# Fitting a minibinder to the helices of FliJ

The chemical problem at this site was a mixed surface. On the helices of the Bacillota flagellar protein FliJ, a strip of leucine, isoleucine and tyrosine lay among many charged side chains, mostly acidic. A binder had to cover the greasy part while accommodating the charges around it.

Target sequence: MEAFKFSLNRVRNYKSQVLDKEKKVLGTLQRKRDEILEKVETLEKYRDDKIAELSFKQQKGATMSELLSFNYLIENARLQIQAALLELYKAEEEVEAQRQVVITVYQEKTGMDKLEEKQVEEYRLLEAKSAENEIMQVISNRMADKSRNSNSISGIA

Starting binder, 93 residues: SAAEVAQKVANNPRLSTSVQLIIVVRFLRSVGSEEEKEQVREFFRLALSRFLSDPRPTKEEFEGMAAFVTSYLSTYDPEFREEVEEVIRAARQ

All structures and binding changes here were computed from predicted interfaces, and none was measured. Each step mutated the template, meaning the best design so far.

## Helix 2 and its neighbors

Step 1, K8H with S30T, was predicted to make the binder stickier toward the target. At the end of binder helix 2, Thr30 kept serine's backbone hydrogen bonds to target Arg78 and Gln82 and its packing on Gln82, while also reaching Ile81. Threonine's extra methyl plausibly suited that hydrophobic neighbor. His8, in helix 1, only grazed target Tyr89, as lysine had. Neither mutation was tested alone, and both entered the template.

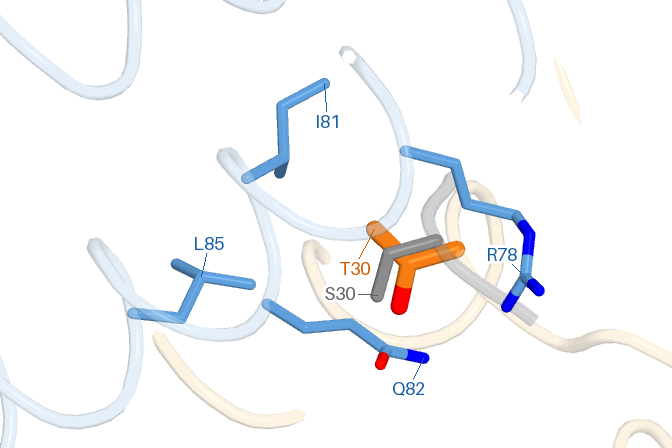
S30T beside target Arg78, Ile81, Gln82 and Leu85, with the old side chain gray, the new one orange and target residues blue. Here and below, any dashes link polar atoms that lie close in one sampled model; some don't hold up in repeat predictions, and the text doesn't count them.

Following step 2, L15F with R26Y, the target was expected to be bound far worse than by the template. The binder's loop residue Leu15 had rested on target Tyr89, Glu92 and Glu93. Its Arg26, in helix 2, had formed salt bridges with Glu41 and Glu44 while lying against Leu85. The variant had no reliable placement, but losing the positive charge between two glutamates was a plausible cause.

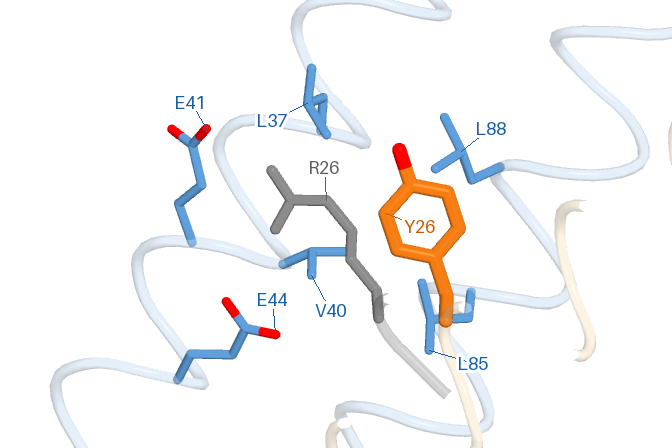
R26Y near target Glu41, Glu44 and Leu85.

Step 3 combined I23V and R26L, and here was the deal: far weaker predicted binding. Ile23, in binder helix 2, had covered target Leu88, Tyr89 and Glu92, and valine offered less reach. Leucine at 26 could in principle preserve a greasy contact, but never the salt bridges. Again, no trustworthy complex emerged.

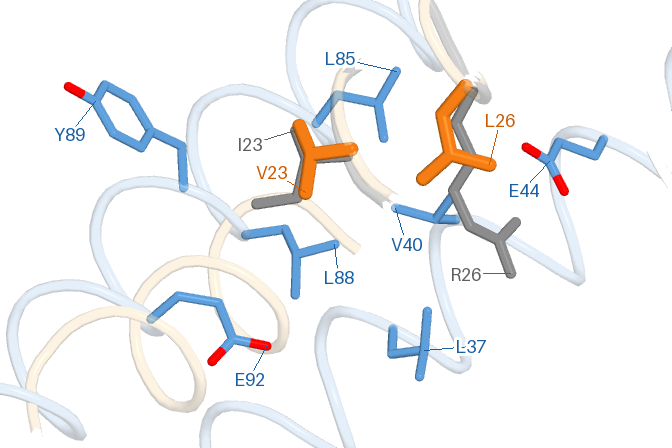
R26L and I23V laid onto the earlier design's pose, near target Glu44, Leu85, Leu88 and Tyr89.

In step 4, R26W with F27V, modelled recognition of the target was far poorer. Both original helix 2 residues had touched target Leu85. Tryptophan lacked arginine's charge and valine lacked phenylalanine's broad ring, so either could have contributed. The docking was too uncertain to assign new contacts.

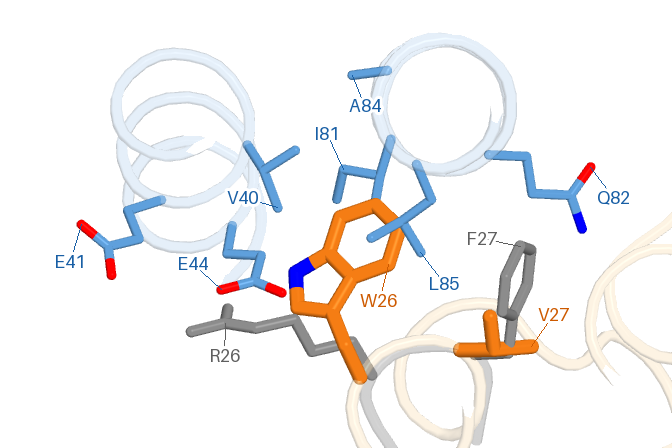
R26W and F27V laid onto the earlier design's pose, near target Glu41, Glu44 and Leu85.

## The rim and the Tyr89 patch

Step 5, A2G with Y72D, left the binder less sticky in the prediction. Position 2, in helix 1, brushed target Gln82 before and after. Tyr72, in helix 4, had hydrogen-bonded to target Glu44, whereas aspartate held no lasting contact. That loss, plus an acid facing an acidic patch, probably outweighed a new hydrogen bond from binder Thr30 to Gln82, though glycine may also have loosened helix 1.

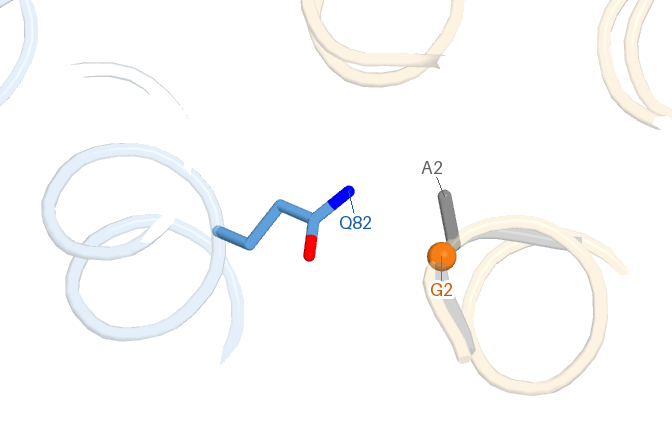
A2G beside target Gln82.

After step 6, P13D, the target was predicted to be bound about as well as before. Neither proline nor aspartate engaged the target steadily from this binder loop position, which likely explained the tolerance. The template kept proline.

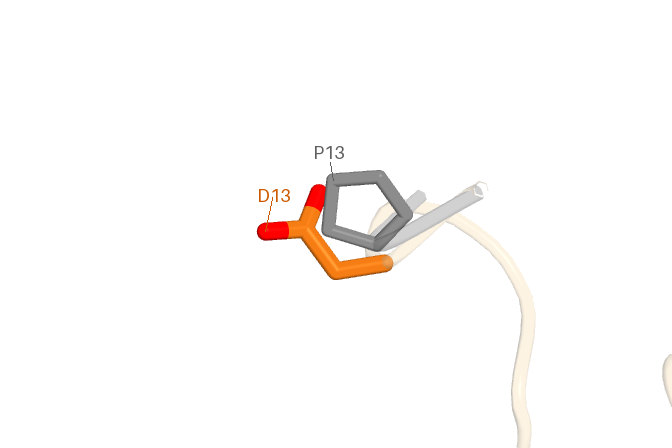
P13D, with no target residue close enough to draw.

With step 7, V19K and I23M in helix 2, the computed verdict was about the same binding. Lys19 retained valine's packing on target Glu92 and added a salt bridge to it, but also approached the like-charged target Arg33. Met23 held Leu88 and Tyr89 while giving up Glu92. Elsewhere, binder Thr30 gained a hydrogen bond to Gln82, Asn12 stopped packing on Tyr89, and Arg29 neared target Arg47. Gains and losses may have cancelled, and neither mutation was kept.

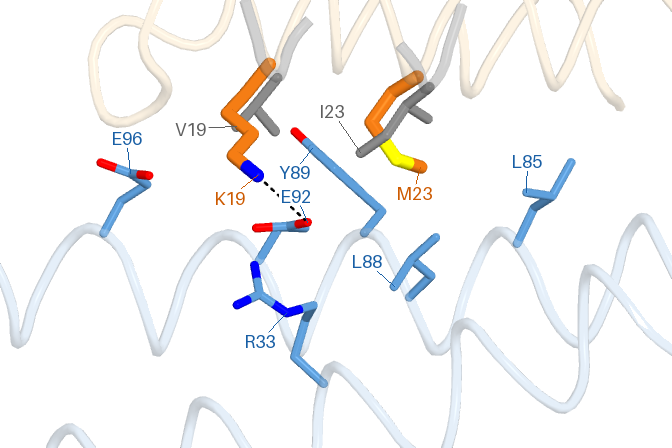
I23M and V19K near target Arg33, Leu88, Tyr89 and Glu92.

In step 8, V5F with V9Y, predicted recognition fell sharply. In binder helix 1, Val5 had lightly touched target Leu86 and Val9 had sat against Tyr89. The variant could not be docked with confidence, perhaps because two aromatic rings overfilled space suited to valines.

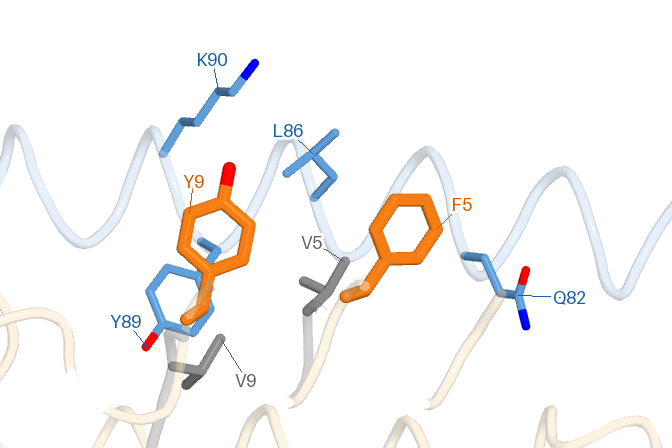
V9Y and V5F near target Leu86 and Tyr89.

## Around the end of helix 2

Step 9, T30L with V31Y, rendered the modelled binder much less sticky. Leu30 packed on target Arg78, Ile81 and Gln82 but lost the backbone hydrogen bond to Gln82. In the following loop, Tyr31 gave up valine's slight touch on Arg78. Binder His8 settled onto Tyr89, while Ile23 left Glu92. The added bulk may have shifted the fit.

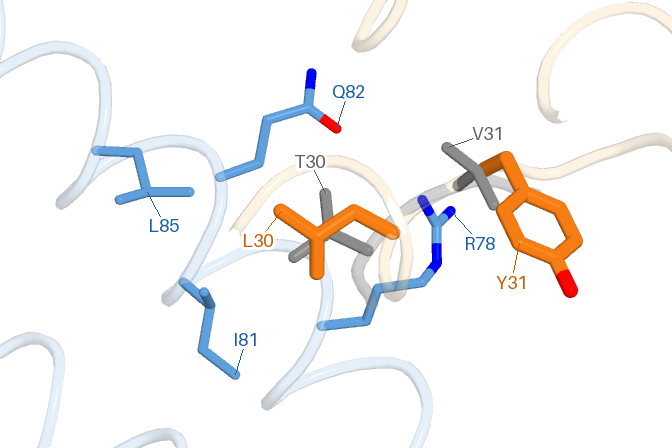
T30L and V31Y near target Arg78, Ile81 and Gln82.

Following step 10, R26N with G32Y, the target was expected to be held far more weakly, and no dependable pose was found. Asparagine was polar but short and neutral, a poor substitute for arginine's bridges to target Glu41 and Glu44. Binder Gly32 had skimmed Arg78 from a loop that tyrosine might have strained. Every Arg26 replacement had now fared badly, though always alongside a second mutation.

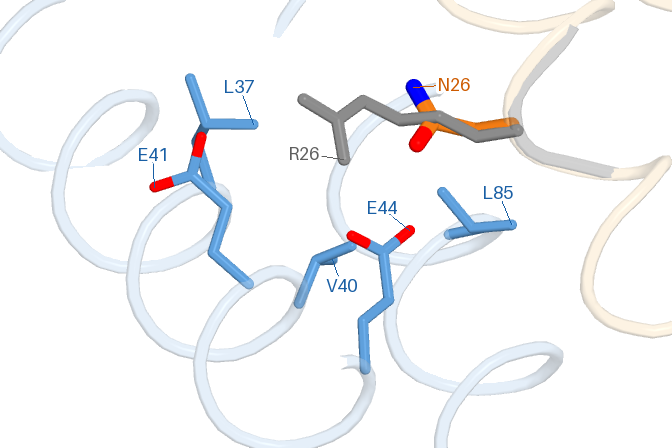
R26N laid onto the earlier design's pose, near target Glu41, Glu44 and Leu85.

For step 11, Q7E, the story was essentially unchanged predicted binding. This helix 1 position made no stable target contact with either side chain, so the new charge apparently mattered little. It was not carried forward.

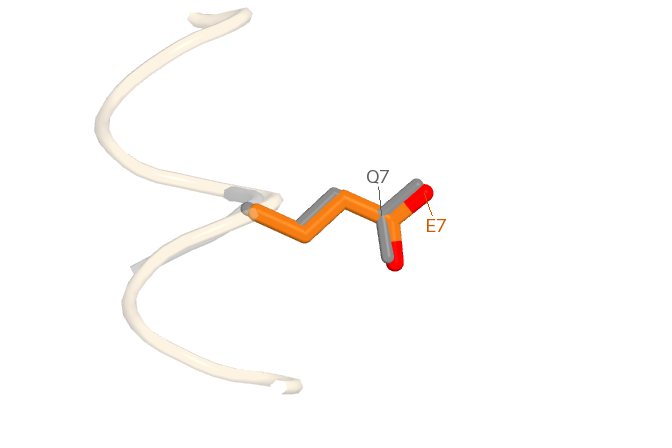
Q7E, with no target residue near enough to show.

In step 12, H8D with T30Y, computed recognition was much poorer. Tyr30 kept both backbone hydrogen bonds, hydrogen-bonded to target Glu44 and packed on Glu44, Arg78, Ile81 and Leu85. Binder Asp8 and Val5 also pressed closer to Tyr89 and Leu86, respectively. However, binder Arg26 lost its bridge to Glu41, Leu15 left Glu92, and Asn12 no longer packed on Tyr89. The large ring may have made its contacts at the expense of more valuable ones.

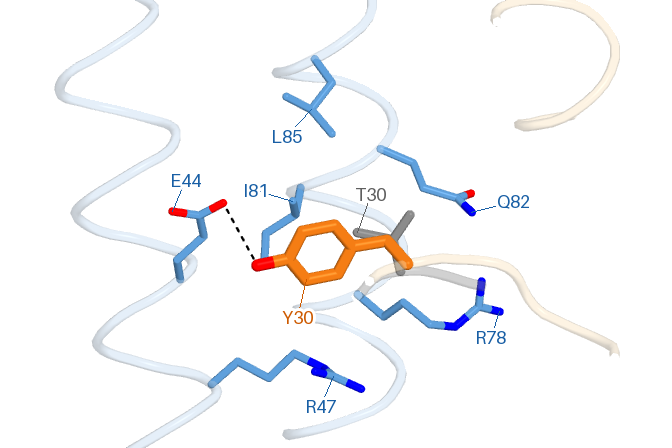
T30Y among target Glu44, Arg47, Arg78, Ile81, Gln82 and Leu85.

## The Leu88 patch and the supporting helices

Step 13, I23L with F68W, made the binder stickier by prediction. Leu23 stayed on target Leu88 and Tyr89 but dropped Glu92, as methionine had. Position 68, in helix 4, had no persistent target contact as either residue. Leucine's helix preference or altered packing within the binder might have helped, but the contacts did not settle it. Both mutations joined the template.

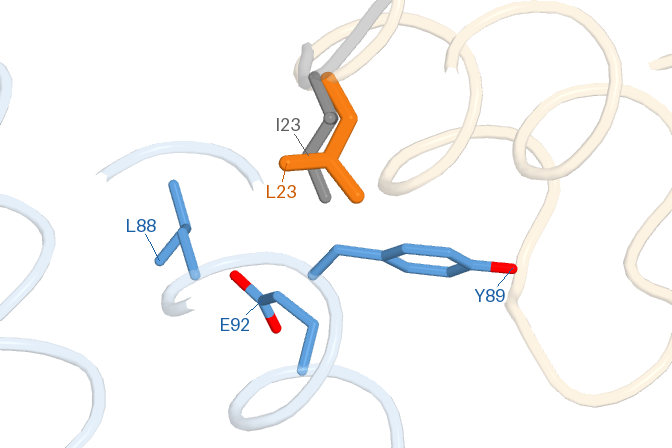
I23L beside target Leu88, Tyr89 and Glu92.

Following step 14, E85K, the target was predicted to be bound better than by the template. This binder helix 5 position made no steady contact before or after. Binder Arg29 nevertheless abandoned its salt bridge, hydrogen bond and packing with target Glu44 and lay against the like-charged Arg47, while Tyr72 packed onto Glu44. Those shifts did not clearly explain the gain, though a more positive binder may have suited the acidic site. Lys85 was kept.

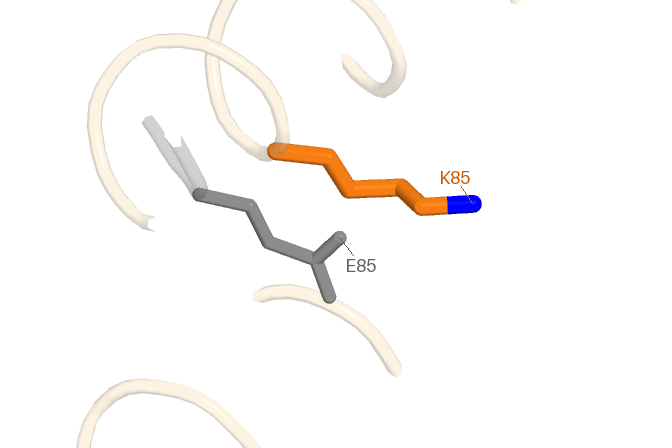
E85K, with no target residue within drawing range.

Step 15 paired E42A with R89E, and the upshot was weaker predicted binding. Neither binder position, in helices 3 and 5, held a target contact before or after. Binder Arg29 moved off Arg47 and back to Glu44, and Tyr76 hydrogen-bonded to target Asp48, while Thr30 lost a hydrogen bond to Gln82 and Tyr72 its packing on Glu44. The more negative net charge was a possible cause, although single added acids had been tolerated at 7 and 13. The template stood.

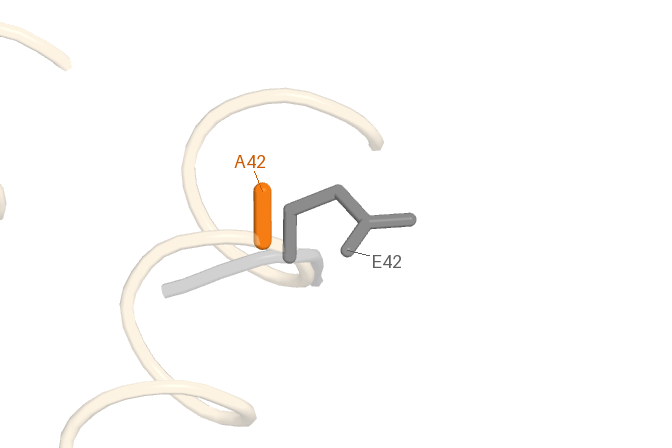
E42A, with no target residue close enough to include.

## The whole interface

The best design came from step 14 and carried K8H, I23L, S30T, F68W and E85K. It was predicted to bind far better than the start, with a confidently modelled interface.

Final binder: SAAEVAQHVANNPRLSTSVQLILVVRFLRTVGSEEEKEQVREFFRLALSRFLSDPRPTKEEFEGMAAWVTSYLSTYDPEFREEVKEVIRAARQ

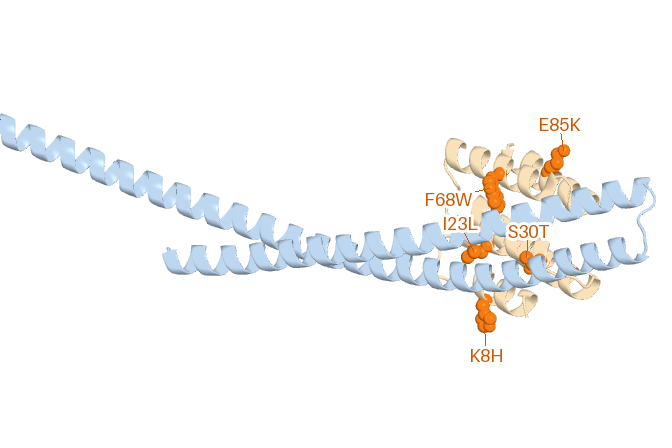
The final complex, with the target pale blue, the binder pale orange and the side chains that differ from the start as orange spheres.

The predictions favored a binder with arginine at 26 bridging target Glu41 and Glu44, and tyrosine at 72 hydrogen-bonding to Glu44. Along the hydrophobic strip, they favored Phe27 on target Leu85, Leu23 on Leu88 and Tyr89, and compact aliphatic side chains at 5, 9 and 15. Position 30 suited a small residue such as threonine beside target Ile81 and Gln82. Binder Asn12 and Arg14 supplied polar partners for target Glu93, and Arg29 for Asp48, although these were never varied.

The changes to avoid, mostly inferred from paired mutations, were neutral replacements for Arg26, an acid at 72, and extra bulk at 5, 9 or 30. Away from the interface, the predictions favored lysine over glutamate at binder position 85.